Biochemist: A tryptophan lies on a strand in this site on HisH, a subunit of imidazole glycerol phosphate synthase from Aquifex aeolicus, with several lysines nearby.

The target sequence is: MRTVVIDYGMGNLRSVSKALEAVGFPEVVVSNDYRVASEADVLVLPGVGAFGDAMKNLEELNLVSVIRRHIEKGKPFLGICLGLQLLFEKSYEHGEHRGLGILKGEVILLPLGVKIPHIGWNQLWFKKESEILEGLKEGDFVYFVHSYRVVPEDESVVLTKTDYGEYFVSSIELDNVVAFQFHPEKSQKKGLKLLENFKRKAEKLTT

The starting minibinder, 64 residues with two helices, is: SEDEAIDAAIERRQREVMEDMNRAMEEARRAGASEEELRRIYDLYEAIFEALVDLLIDNWGRRR

Backbone model:
Amino acid sequence: MRTVVIDYGMGNLRSVSKALEAVGFPEVVVSNDYRVASEADVLVLPGVGAFGDAMKNLEELNLVSVIRRHIEKGKPFLGICLGLQLLFEKSYEHGEHRGLGILKGEVILLPLGVKIPHIGWNQLWFKKESEILEGLKEGDFVYFVHSYRVVPEDESVVLTKTDYGEYFVSSIELDNVVAFQFHPEKSQKKGLKLLENFKRKAEKLTT
Amino acid sequence: SEDEAIDAAIERRQREVMEDMNRAMEEARRAGASEEELRRIYDLYEAIFEALVDLLIDNWGRRR
């Protein structure tokens, strides 16, 4: 099972790839090459920074169609932080930018009246049953660093919500697609458990 | 066990680093810091936090 962590020039991917290896992913490759990504069994889309810059980089690297086809084929996909947001149709971060359009909805700023960016430990509140949440409990803490949030049109994709001024979507799951607004690779044992649970899901989808 | 105590110490230090970063960023915001200045503060503490992530993951992987 080959896992490709997509390197589109944004963020430090070392902790992501190291965390995936630590929970038992057998073959983890960091690559910006669309040919390598197109042959992956599992795609991981991480990232930090501006939504528009990320979409520009993905387009220039010919990765947009590769990601869409991977997901369309039912292959395991993991989005982390910016990688969750990129799945949506558009973002209002520094203007209006089109996303991957995998999920209907938009990306908007966190509510007025809270500190932005949202940085630190905050709780997960479960919205549906999933193997992704095995071994976790309601109210478990994970690490957040973000200024924008996703607003899905389809509430059935929502896996968890988090309270920060108001409830926002902190993770999603739709069939083969899993994505987190938080950083599981930085969320200590609970974050590693989430990645281990995703590995088990990915193993089922690729056999 | 000794490995569990090491993990707990690393996790405690990670939380302390985040608390220190939050204080530094709050002080900078009160002083009128730009987004760029706040980003630089975050990057400094992130480097320390990442080193602690590496140690925790190495301990986790060694036990597997």

How are its variants compared?

Structural biologist: Structures and binding outcomes alike are computed, not measured. Each candidate is compared with the baseline, the best design up to that point.

Biochemist: What do V53L and I57F do together on the binder's second helix?

Structural biologist: Predicted affinity holds level, so the baseline stays. L53 trades contact with target K186 for S15, while F57 keeps target K18 and A19 and adds A22. The extra bulk rearranges packing without evident benefit.

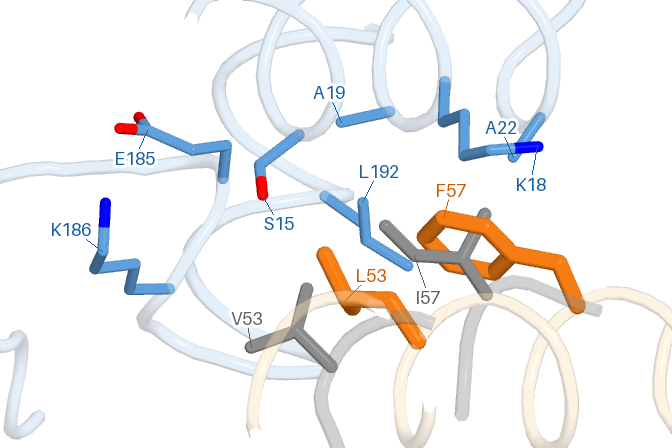
V53L and I57F, with old side chains gray, new ones orange, and target residues including S15, K18, A22 and K186 blue. Throughout, dashed lines are the polar contacts of just the one model drawn; the description keeps to bonds found in a majority of the models.

Biochemist: And R15W, on the first helix?

Structural biologist: Predicted affinity rises sharply, making this the baseline. Arginine only grazes target W121 and Q188, whereas tryptophan packs against W121 and F141 and hydrogen-bonds to Q188. Binder M18 also gains contact with W121. An indole probably suits this aromatic patch by combining a broad face with a hydrogen-bond donor.

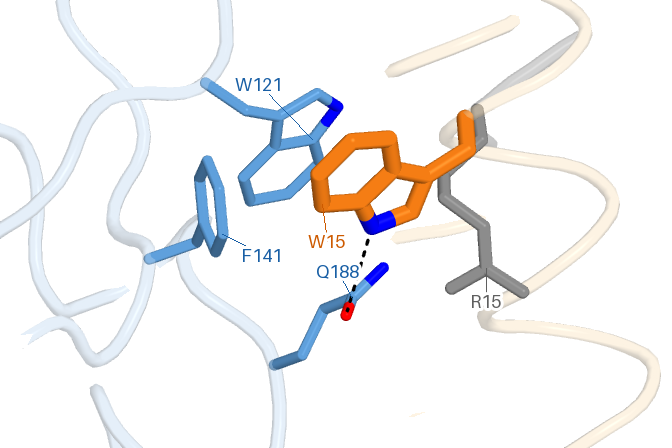
R15W beside target W121, F141 and Q188.

Biochemist: What about reversing a first-helix charge with E26K?

Structural biologist: The swap is computed to be neutral and is not kept. The salt bridge to target K115 disappears, and lysine finds no lasting partner, so that bridge seems dispensable.

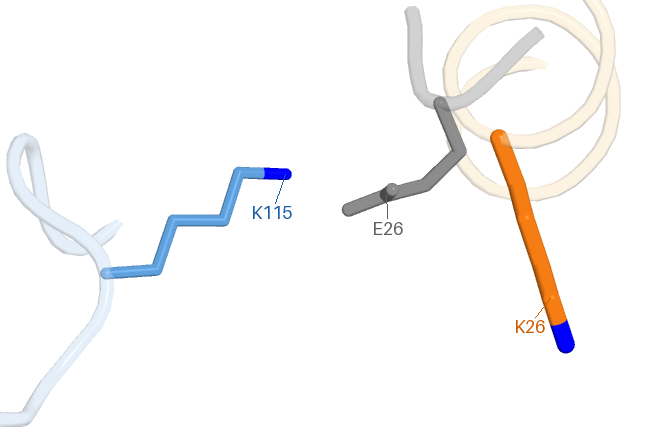
E26K with target K115.

Biochemist: How does E50N fare on the second helix?

Structural biologist: It matches the baseline in silico and is set aside. Glutamate hydrogen-bonds to target S15 and forms a salt bridge with K186. Asparagine makes just a hydrogen bond to K186, which may partly compensate.

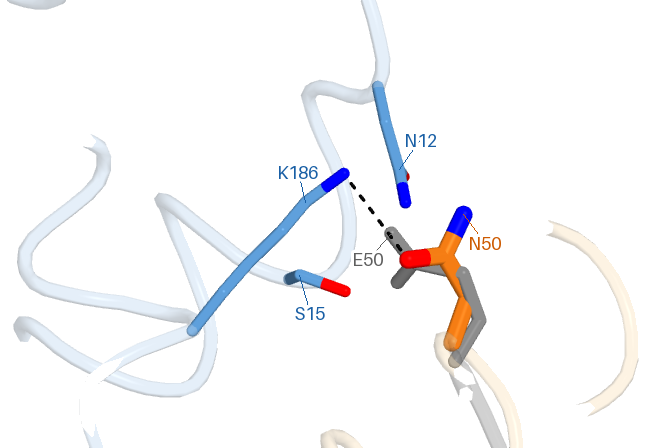
E50N among target N12, S15 and K186.

Biochemist: Next door, what does F49Y do?

Structural biologist: It is predicted to destabilize the complex, so F49 stays. Phenylalanine rests against target W121, Y143 and K186. Tyrosine gains a hydrogen bond to the K186 backbone but loses W121, suggesting that accommodating the hydroxyl costs useful aromatic packing.

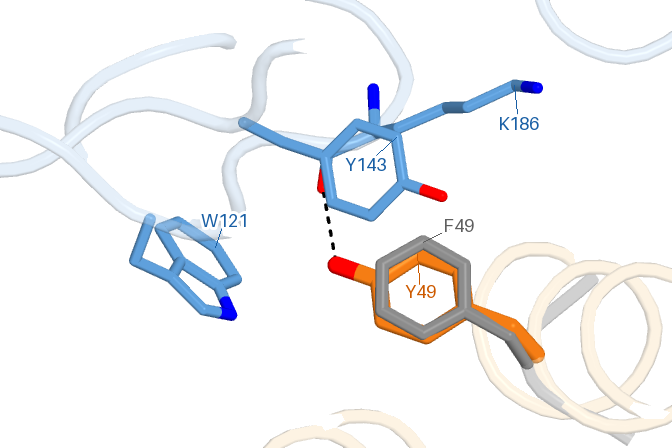
F49Y with target W121, Y143 and K186.

Biochemist: Suppose Q14I and E26K come together on the first helix?

Structural biologist: Predicted affinity falls steeply, and the pair is dropped. The binder cannot be placed reliably, so its new contacts are unknown. Since E26K alone is neutral, suspicion falls on Q14I: isoleucine's side chain cannot supply glutamine's hydrogen bond to target Q188.

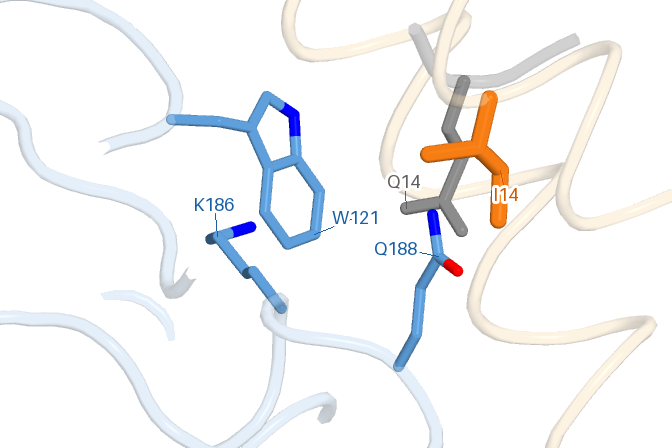
Q14I with target W121, K186 and Q188.

Biochemist: What happens with I57V on the second helix?

Structural biologist: Predicted affinity is essentially unchanged, and I57 remains. The shorter valine keeps target K18 but loses A19. Alongside the earlier phenylalanine, this suggests some latitude in nonpolar size here.

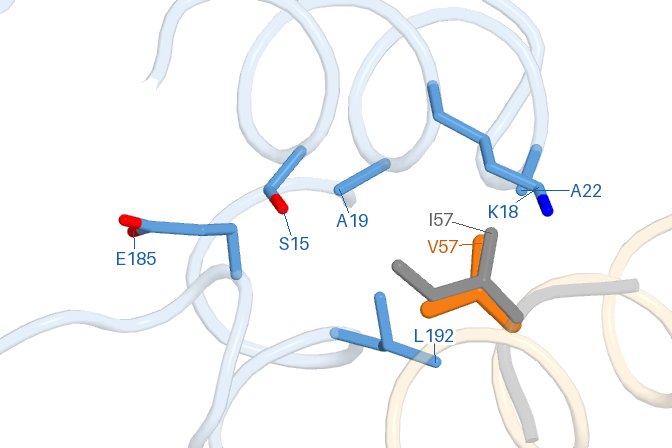
I57V near target residues including K18 and A19.

Biochemist: And Q14V with R64K, at the binder's tail?

Structural biologist: This candidate underperforms badly in silico, with no dependable bound arrangement, and is discarded. In the baseline, R64 hydrogen-bonds to the target's A22 backbone, touches V23 and pairs with E196. Neither swap is isolated, though losing binder Q14's bond to target Q188 would fit the Q14I candidate too.

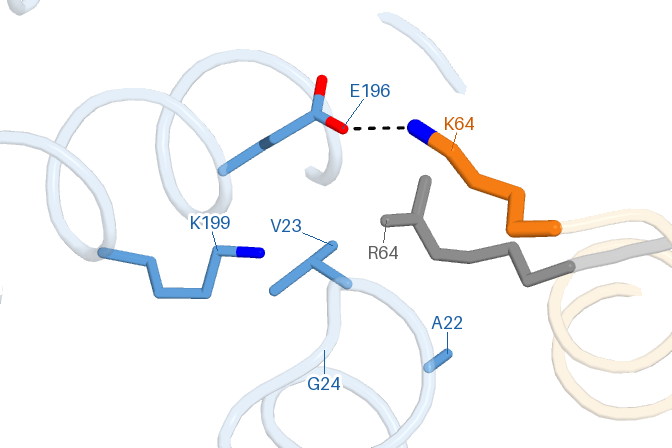
R64K with target A22, V23, G24, E196 and K199.

Biochemist: How about F49M with V53I, both on the second helix?

Structural biologist: The pair is computed to be unfavorable and is left behind. I53 touches target K186 just as valine does, but M49 retains only Y143, losing W121 and K186. That hints again at the value of the phenyl ring's packing, although either swap could contribute.

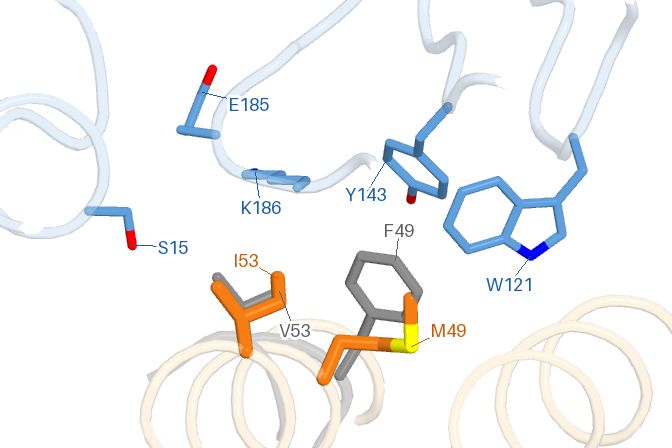
F49M and V53I with target S15, W121, Y143, E185 and K186.

Biochemist: Earlier on that helix, what does Y42W give?

Structural biologist: A tie in silico, so the baseline stands. Both rings lie against target I119, and the larger one apparently adds little.

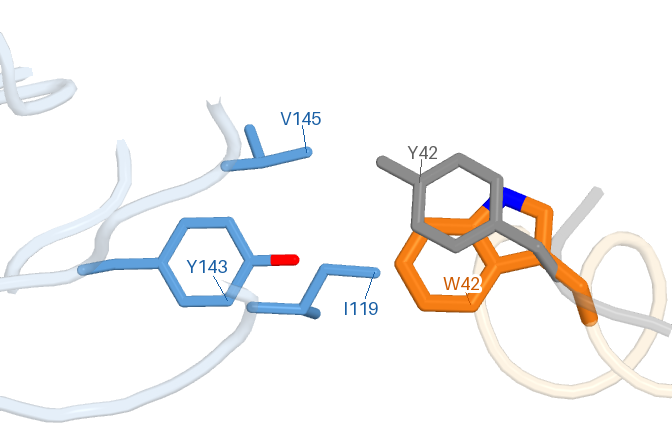
Y42W beside target I119, Y143 and V145.

Biochemist: What of L56T and I57K, toward that helix's far end?

Structural biologist: They are predicted to destabilize the complex severely, and neither is kept. In the baseline, L56 packs against target Q188, and I57 against K18 and A19. The variant has no trustworthy placement. Plausibly, polar replacements weaken that packing and the new lysine repels target K18, but their effects cannot be separated.

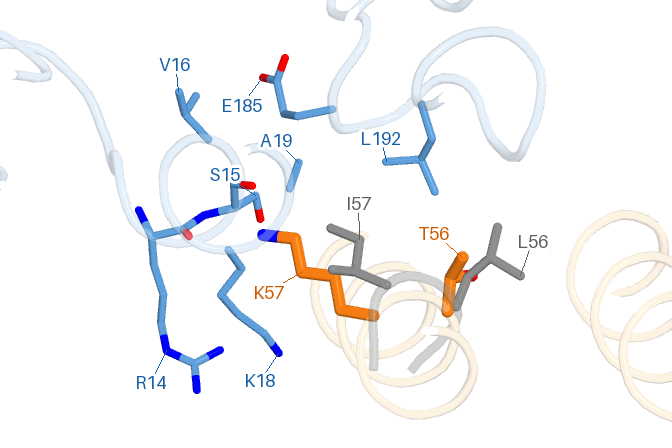
L56T and I57K laid onto the baseline's pose, near target residues including S15, K18 and A19.

Biochemist: A turn further along, what does W60D do?

Structural biologist: Predicted affinity falls a long way, so the swap is rejected. Tryptophan covers target A22, K189 and L192, while aspartate merely brushes A22. Binder R64 also loses target V23. A short, charged side chain probably fits this largely nonpolar patch poorly.

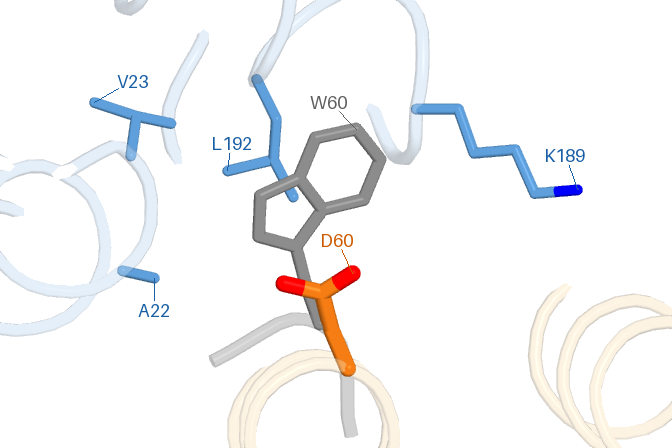
W60D with target A22, V23, K189 and L192.

Biochemist: And one swap on each helix, M25D with Y42F?

Structural biologist: This candidate outperforms the baseline in silico and replaces it. M25 has no consistent partner, whereas D25 forms a salt bridge with target K115. That lysine also gains a hydrogen bond from binder N22 and loses its bridge to binder E26. F42 keeps target I119 and adds V145. Charge pairing, nonpolar packing or both may explain the gain.

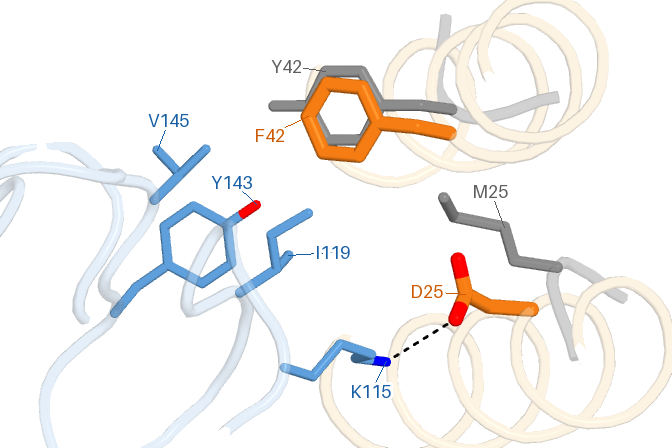
M25D and Y42F with target K115, I119, Y143 and V145.

Biochemist: How does E11F fare on the first helix?

Structural biologist: It is computed to be unfavorable, so E11 stays. Phenylalanine reaches target W121 and still touches Q188, but the backbone hydrogen bond to Q188 goes, as does the bond from binder W15. The added packing seemingly cannot repay those polar contacts.

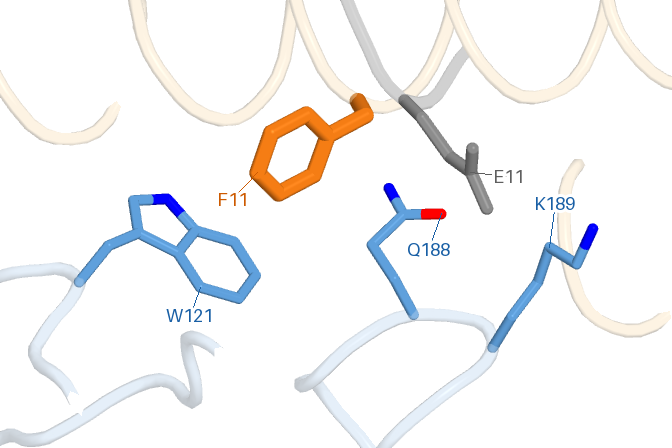
E11F beside target W121, Q188 and K189.

Biochemist: What does W60V do?

Structural biologist: It is predicted to stabilize the complex and joins the baseline. Valine keeps only target L192, giving up A22 and K189, while binder E11 gains a hydrogen bond to the K189 backbone. Given the aspartate result, nonpolar character may matter more than size, though reduced packing does not itself explain a gain.

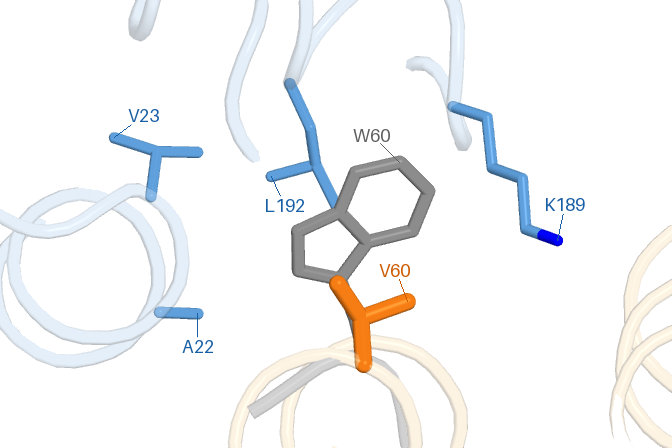
W60V with target A22, V23, K189 and L192.

Biochemist: What about E11Y together with D54W on the second helix?

Structural biologist: The pair underperforms in silico and is not adopted. Y11 touches target W121 but loses the hydrogen bonds to Q188 and K189. W54 keeps a hydrogen bond to target S15 and lies against R14 and K18, sacrificing aspartate's salt bridge with R14. Both trade polar contacts for packing, and either could be responsible.

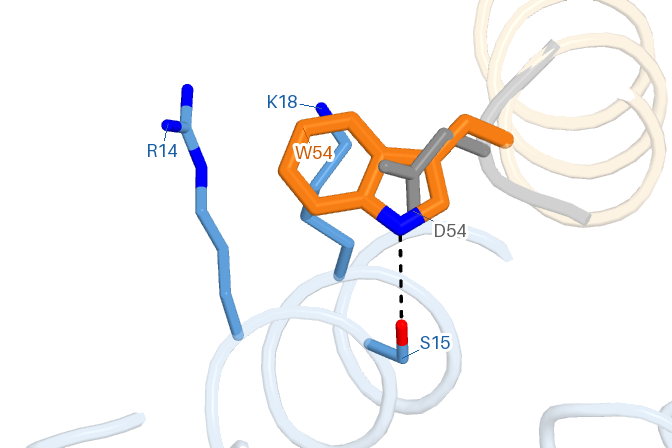
D54W with target R14, S15 and K18.

Biochemist: And M18I, midway along the first helix?

Structural biologist: Predicted affinity rises, and the swap is kept. Isoleucine touches target W121 and Y143 just as methionine does, and binder E11 loses its bond to the target's K189 backbone, so the contacts do not explain the gain. A less flexible side chain might cost less to hold in place.

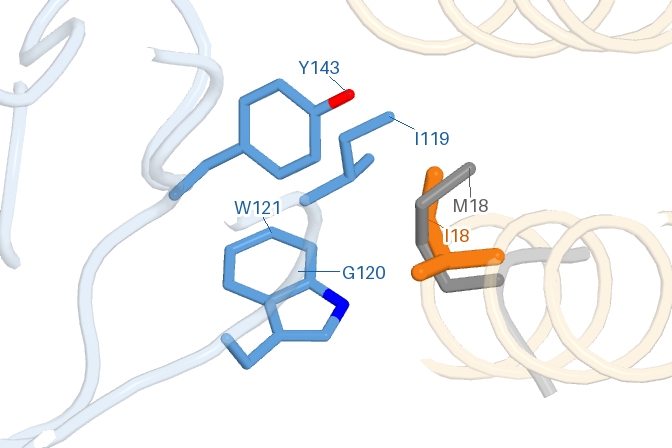
M18I among target I119, G120, W121 and Y143.

Biochemist: Which design comes out best overall?

Structural biologist: The one carrying R15W, M18I, M25D, Y42F and W60V. It far outperforms the start in silico, and its interface is predicted with confidence.

Its sequence is: SEDEAIDAAIERRQWEVIEDMNRADEEARRAGASEEELRRIFDLYEAIFEALVDLLIDNVGRRR

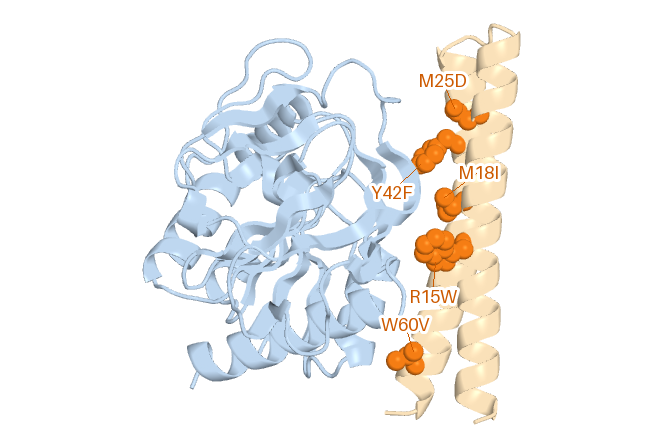
The whole final complex, with the target pale blue, the binder pale orange and side chains that differ from the start as orange spheres.

Biochemist: So what does this target want from a binder?

Structural biologist: The predictions favor nonpolar cover for the target's W121, F141 and Y143, from binder tryptophan at 15, the clearest single gain, isoleucine at 18 and phenylalanine at 49. Beside that patch, they favor hydrogen bonds to target Q188 from binder Q14, W15 and the E11 backbone.

Toward the binder's tail, they favor nonpolar residues at 56, 57 and 60, with compact valine at 60 against target L192. Binder D25 facing target K115 and F42 against I119 and V145 are favored as a pair. Acidic binder residues also meet target R14, K18, K186 and K189, though some individual salt bridges appear expendable.

The predictions argue against aliphatic residues at binder position 14, aromatics at 11, tyrosine at 49, aspartate at 60 and making 56 and 57 polar together. Extra bulk alone, at 42, 53 or 57, brings no computed advantage.